A phenylalanine on a helix sits amid the site in question, a patch of helices and strands on a DUF1428 domain-containing protein from Bacillaceae. The binder is a nanobody. Every structure and effect on binding here is a computed prediction, plausible perhaps, but never measured.

Target: MYTTIYIYRVKRENVESFLDINEKASEIYLANGALEDNTYLADDISGDHGCSGLVDLIDIKDNEVVLFGQTVFRNKSHCEAVMKLVNDDEEINKLFNDMTEIIDLSKVVTASFIKAVN

Starting nanobody: EVQLVESGGGLVQPGGSLRLSCAASGFTISSYLMSWVRQAPGKGLEWIGRINSKGYTVYNPSLKSLVTISRDNSKNTLYLQMNSLRAEDTATYYCATDSGGKFPILNFDYWGQGTTVTVSS

The predicted pose of the binder on its target:
Amino acid sequence: MYTTIYIYRVKRENVESFLDINEKASEIYLANGALEDNTYLADDISGDHGCSGLVDLIDIKDNEVVLFGQTVFRNKSHCEAVMKLVNDDEEINKLFNDMTEIIDLSKVVTASFIKAVN
Amino acid sequence: EVQLVESGGGLVQPGGSLRLSCAASGFTISSYLMSWVRQAPGKGLEWIGRINSKGYTVYNPSLKSLVTISRDNSKNTLYLQMNSLRAEDTATYYCATDSGGKFPILNFDYWGQGTTVTVSS
Repeated sequence: MYTTIYIYRVKRENVESFLDINEKASEIYLANGALEDNTYLADDISGDHGCSGLVDLIDIKDNEVVLFGQTVFRNKSHCEAVMKLVNDDEEINKLFNDMTEIIDLSKVVTASFIKAVN
Repeated sequence: EVQLVESGGGLVQPGGSLRLSCAASGFTISSYLMSWVRQAPGKGLEWIGRINSKGYTVYNPSLKSLVTISRDNSKNTLYLQMNSLRAEDTATYYCATDSGGKFPILNFDYWGQGTTVTVSS
């Protein structure tokens, strides 16, 4: 299993547009072979129980909503194959352009992971 | 073996124009999502824009009116045209292969060494 995660900081006035764009993009990722594509609202990111919270690691403004996104692939080669198709999709490019108008892409945190066990 | 080599940087006066080139070797540039990024002295990376294999471009909204990305597939070369240059555009400019992803811009697999643009009178 190979996964890419995203942490978004979205101004409250843009959350509805963000979720709409993101849902449409998700359909394109899934249609091109992504195993899962999920988006979550932050619930508790304060770092209880002696652990650091996400609030301690990234700068979150009062007018921002934090969301977590995850796209899952079978392995890295599968991810690369899916992304090759997705990156050329006409609608995905329009959605990406629309997203640049409502979020600061340089503030999106991303990372990729390989399943450690099997 | 995979290389990206930027060129065309130099000293330019405010209000001037400059075209940067990015020559690729070891792979076919038209098969990849390609980005231009820049780094001003003492600053972080700033994404300029990208071009996909079909020629669709997306730009950083703050730079959209000043820049144009194009590609010459016969020369395996990516271009960045910059107009109305200002002192704040002084930076090292890089081209990169972009793995894409949902919305990340700074997820680049291969980078060039960069070419330096200085905007000064």

Numbering runs sequentially along each chain, with no antibody scheme. That phenylalanine, target F96, initially meets the binder's W47, R50, V58 and F103.

Binder S99, in CDR3, only grazes target M83 and N87. What does S99F do? The design ranks about level with the start, which remains the running best. The ring lies against target C79, E80 and M83, and its backbone hydrogen-bonds to N87, yet these contacts bring no predicted gain.

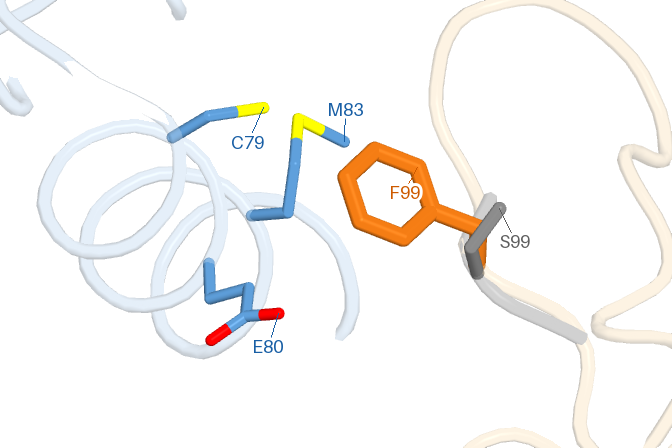
S99F is shown with the old side chain gray, the new one orange, and target C79, E80 and M83 blue. Throughout, dashed lines are the polar contacts of just the one model drawn; the description keeps to bonds found in a majority of the models.

In CDR1, L33 brushes target N87. Does moving its branch point with L33I matter? The predicted effect is negative. Isoleucine rests against N87, but CDR3's hydrogen bonds shift: some form, while those to target Y6 and N22 disappear. That rearrangement may outweigh the closer contact.

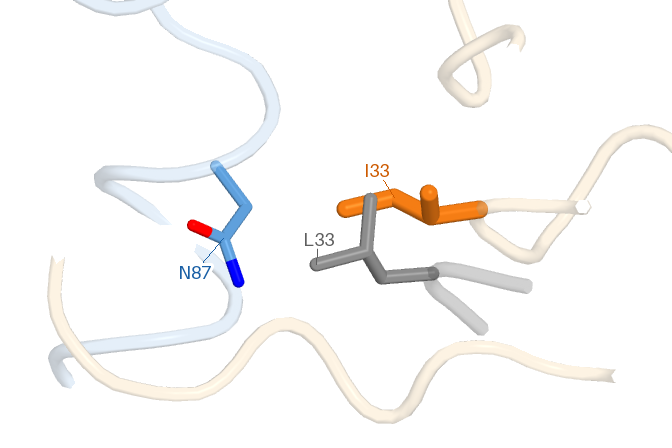
L33I is shown beside target N87.

What if that same leucine at the edge of N87 becomes aromatic, through L33F? This design ranks far lower. No reliable bound arrangement emerges, perhaps because the rigid ring cannot be accommodated.

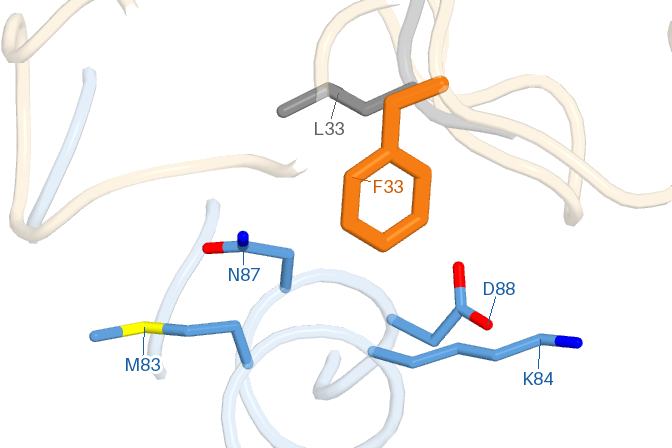
L33F appears with target M83, K84, N87 and D88.

CDR2's N52 hydrogen-bonds to the backbone of target N87. How does N52R fare? The predicted effect is strongly negative. The nanobody cannot be placed with confidence; possibly the long arginine fits awkwardly where a short amide sat.

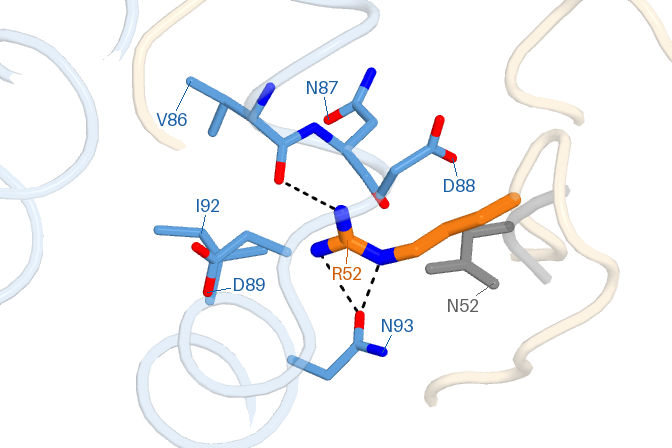
N52R is drawn near target N87, D88, I92 and N93.

Binder Y56 lies against target E90 and N93, while S99 skims M83 and N87. What comes of Y56W/S99K? The design ranks higher and becomes the running best. Tryptophan extends the CDR2 contact to target D89, and K99 bonds to N87 through its backbone. Binder K102 also gains a backbone hydrogen bond to target Y8. Both loops may be better seated, but neither substitution can be credited alone.

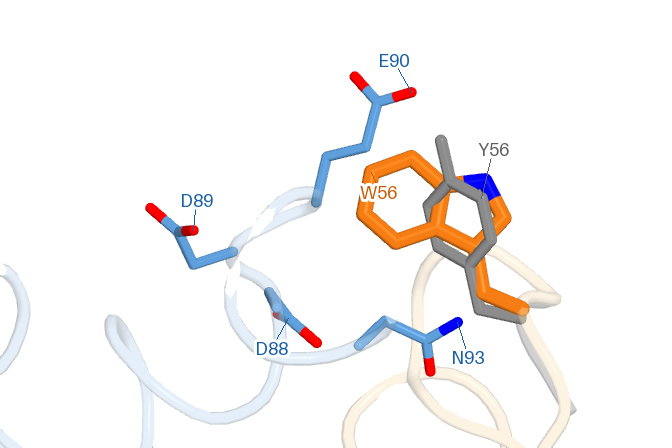
Y56W is shown with target D88, D89, E90 and N93.

Binder L33 now rests on target N87, and CDR2's R50 on F96. Where does L33I/R50S land? It ranks far below the running best. I33 keeps the N87 contact, but S50 has no lasting partner, and binder V58 also leaves F96. Uncovering that ring probably adds to the cost already seen with L33I.

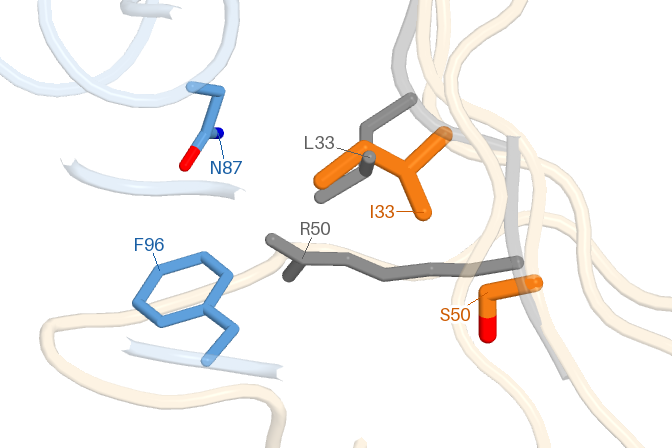
L33I/R50S appears with target N87 and F96.

In CDR3, P104 sits against the target's strand residues Y6 and T110. What happens with P104A? The predicted effect is positive, and the substitution is carried forward. Alanine keeps both contacts and reaches target V108, while binder T57 gains a backbone hydrogen bond to N97. Without proline's ring constraining it, the loop may settle more comfortably.

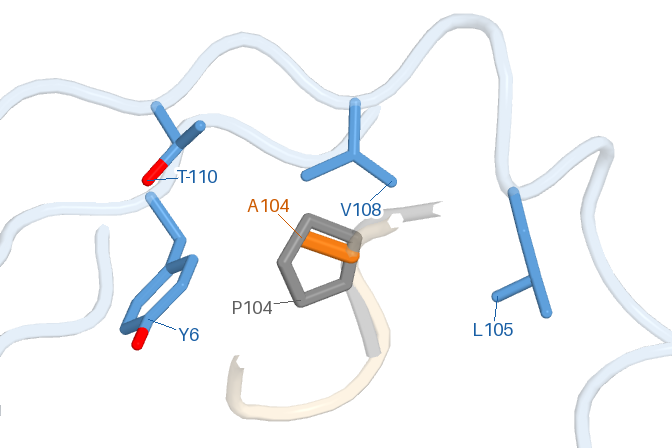
P104A is drawn with target Y6, L105, V108 and T110.

CDR3's K102 forms a salt bridge with target D37, lies along Y6, A25 and Y29, and hydrogen-bonds to N22, with backbone bonds to Y6, Y8 and Y29. How does K102H compare? It ranks lower. Histidine keeps those hydrogen bonds and makes one to D37, but loses the salt bridge and the A25 contact. A shorter, mostly neutral side chain seems a poor stand-in.

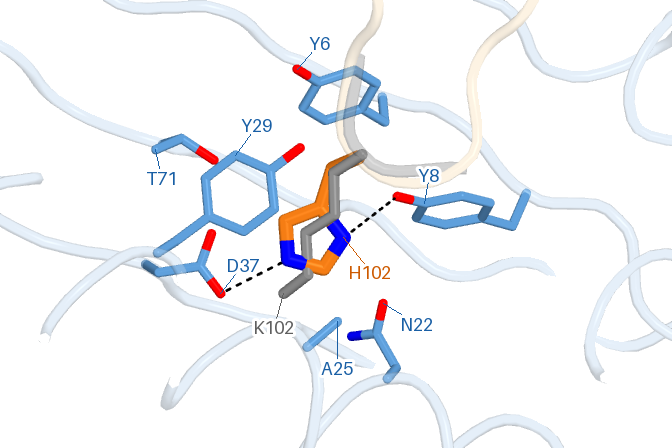
K102H is shown among target Y6, Y8, N22, Y29 and D37.

And K102V, which replaces that same partner of D37 with a small hydrocarbon? The ranking hardly moves, so lysine stays. Valine gives up the salt bridge and nestles among target A25, I92, L95, F96 and M99, retaining the backbone bond to Y29. Hydrophobic burial apparently compensates for the lost polar contacts.

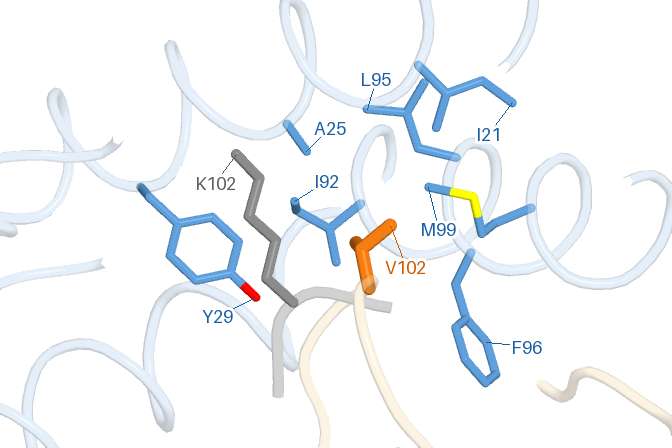
K102V appears among target A25, Y29, I92, L95, F96 and M99.

Binder W56 covers target D89, E90 and N93. What follows from W56L? This design ranks higher and takes over as the running best. Leucine touches just E90 and N93, and neighboring binder T57 adds a backbone hydrogen bond to N93. The smaller side chain may let CDR2 lie closer to the helix.

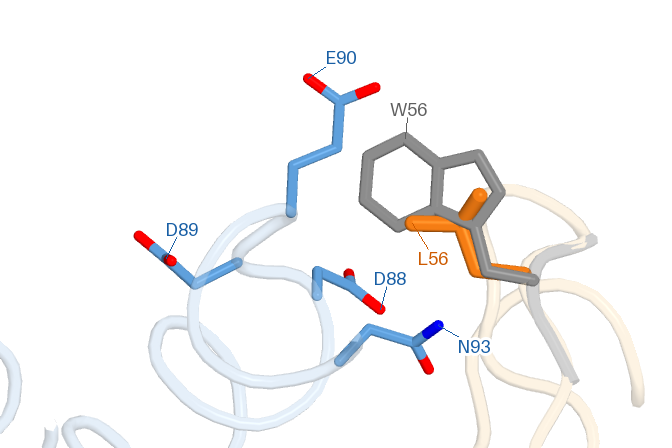
W56L is drawn beside target D88, D89, E90 and N93.

With binder R50 on target F96 and L56 on E90 and N93, what does R50S/L56Q bring? Its predicted effect is negative. Glutamine keeps both of leucine's partners, whereas serine loses hold of F96. That makes position 50 the likelier cause, although the pair does not isolate it.

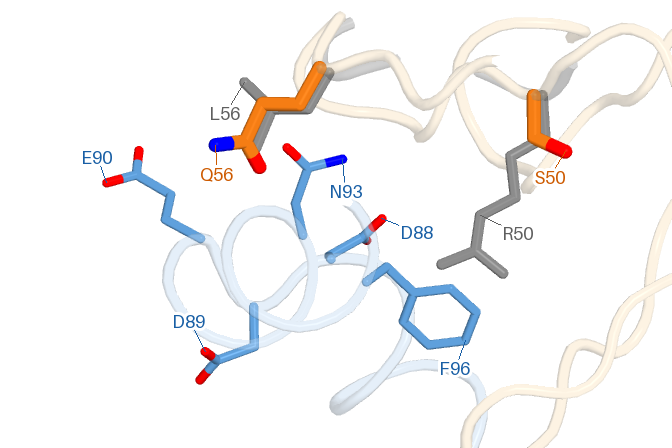
R50S/L56Q is shown with target E90, N93 and F96.

CDR1's Y32 makes no persistent contact with the target. Does Y32S register? The design ranks about the same and is not kept. Serine finds no partner either, which suggests this position contributes little to the interface.

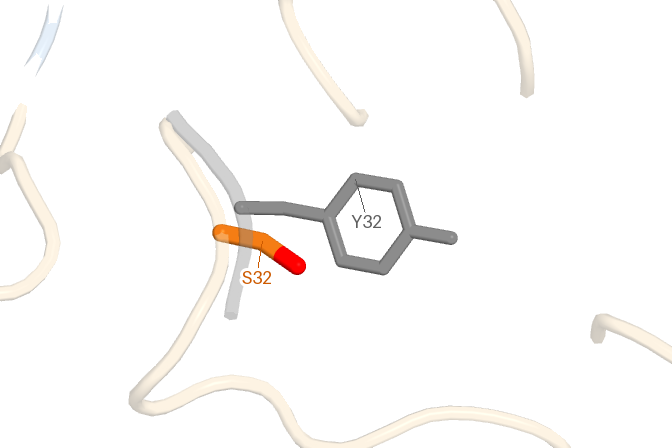
Y32S is shown with no target residue near enough to draw.

In CDR2, S53 hydrogen-bonds to target D88 through both side chain and backbone. What about S53N? The predicted effect is neutral, and serine remains. Only the backbone bond survives, while binder N52 comes against D88, perhaps offsetting the loss.

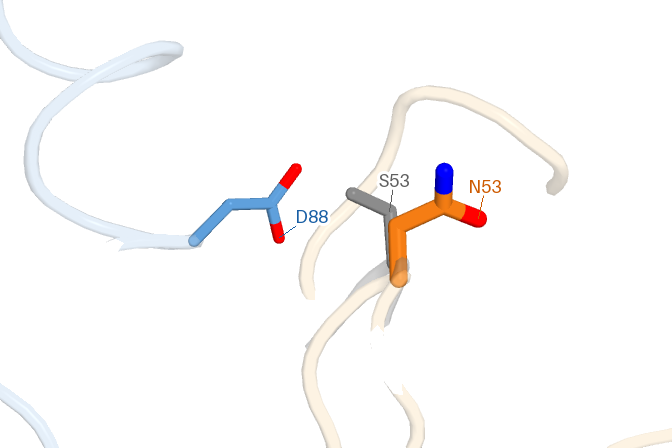
S53N appears beside target D88.

Binder R50 leans on target F96, and N52 bonds to the backbone of N87. How does R50L/N52R turn out? It ranks lower than the running best. R52 keeps the N87 bond and adds one to target N93, so arginine can fit in this setting. However, L50 makes no stable contact, binder I105 leaves F96, and CDR2 loses backbone bonds to D88 and N97. These losses plausibly outweigh the gain, though the blame cannot be divided between the substitutions.

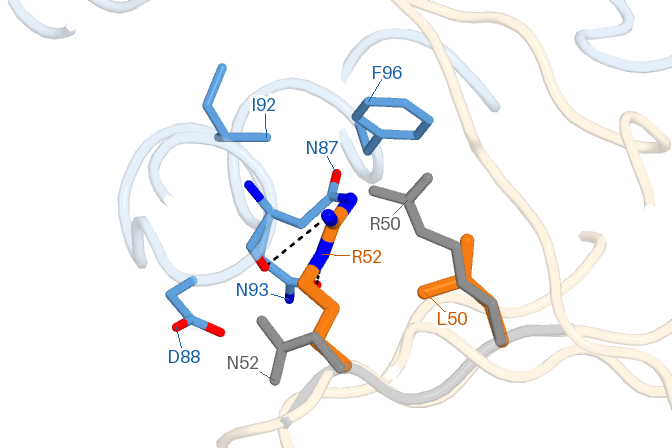
R50L/N52R is drawn with target N87, D88, N93 and F96.

Binder K102 still pairs with target D37 and lies along Y6, A25 and Y29. What does K102G do? The predicted effect is negative. Glycine retains only backbone bonds to Y6 and Y29, and presumably suffers from offering neither lysine's charge nor valine's hydrophobic surface.

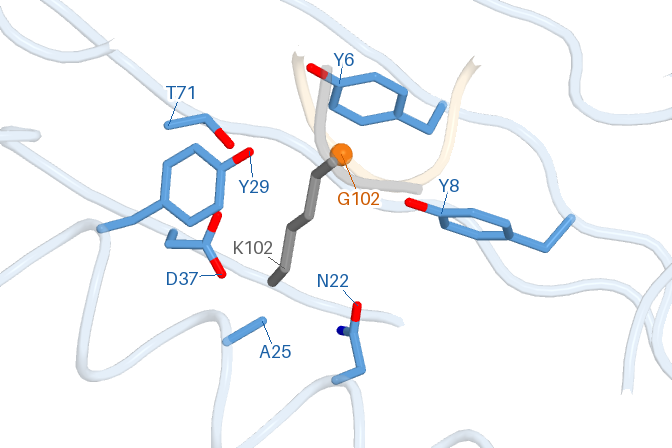
K102G is shown among target Y6, Y8, A25, Y29 and D37.

The backbone of CDR2's T57 hydrogen-bonds to target N93 and N97. Does T57S shift the ranking? Not appreciably, and threonine is retained. Serine makes both bonds, so the missing methyl group appears unimportant.

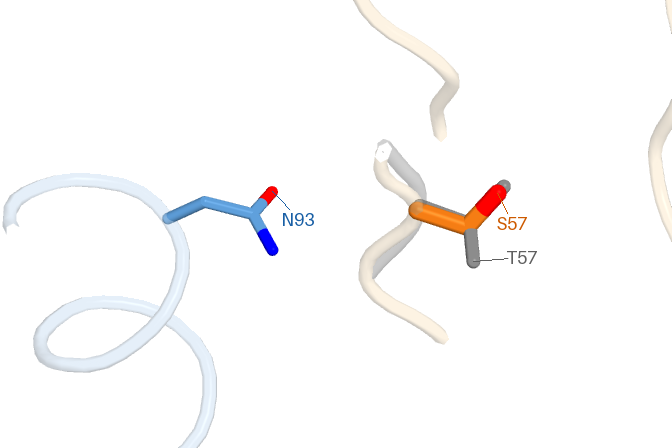
T57S appears next to target N93.

CDR1's S31 is in glancing contact with target K84. What is the effect of S31R? The design ranks roughly even with the running best, which stands. Arginine also scarcely reaches K84, probably leaving its charge in solvent.

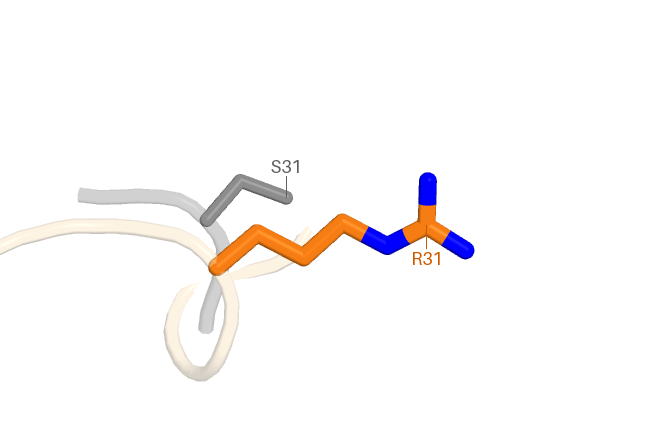
S31R is shown with no target residue within drawing range.

The best design overall carries Y56L/S99K/P104A relative to the start. It ranks far higher than that nanobody, and its interface is predicted with confidence.

Final nanobody: EVQLVESGGGLVQPGGSLRLSCAASGFTISSYLMSWVRQAPGKGLEWIGRINSKGLTVYNPSLKSLVTISRDNSKNTLYLQMNSLRAEDTATYYCATDKGGKFAILNFDYWGQGTTVTVSS

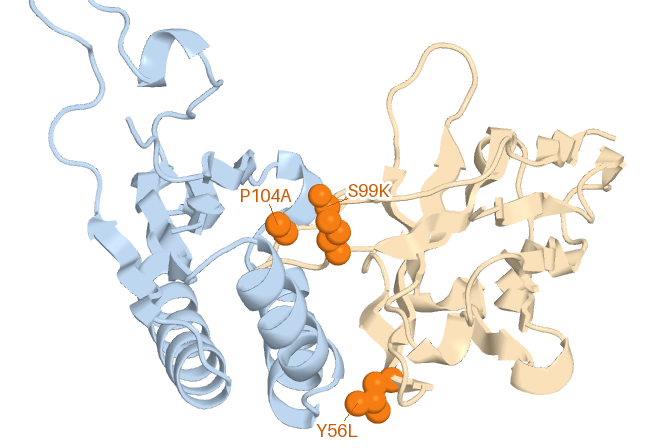
The whole final complex has the target in pale blue, the binder in pale orange, and side chains that differ from the start as orange spheres.

What, then, does this target want? The predictions favor a CDR3 that bridges its strands and helices. Binder position 102 does best with lysine reaching target D37, or about equally with valine against the nearby hydrophobic patch. F103, never varied, supplies an aromatic ring to target L95, F96 and M99, and I105 adds hydrophobic contact with F96. Alanine is preferred to proline at 104, facing target Y6 and T110. K99 contributes a backbone bond, though the value of its side chain is unresolved.

In CDR2, the predictions favor arginine at 50 against target F96, a compact asparagine at 52 by N87, and leucine over tryptophan at 56 against E90 and N93. Positions 53 and 57 tolerate small polar replacements that preserve their backbone bonds, and the changes at CDR1 positions 31 and 32 matter little. For predicted binding, the things to avoid are isoleucine or phenylalanine at 33, arginine at 52, histidine or glycine at 102, and probably a shorter side chain at 50, which appears only in paired substitutions but always in a lower-ranking design.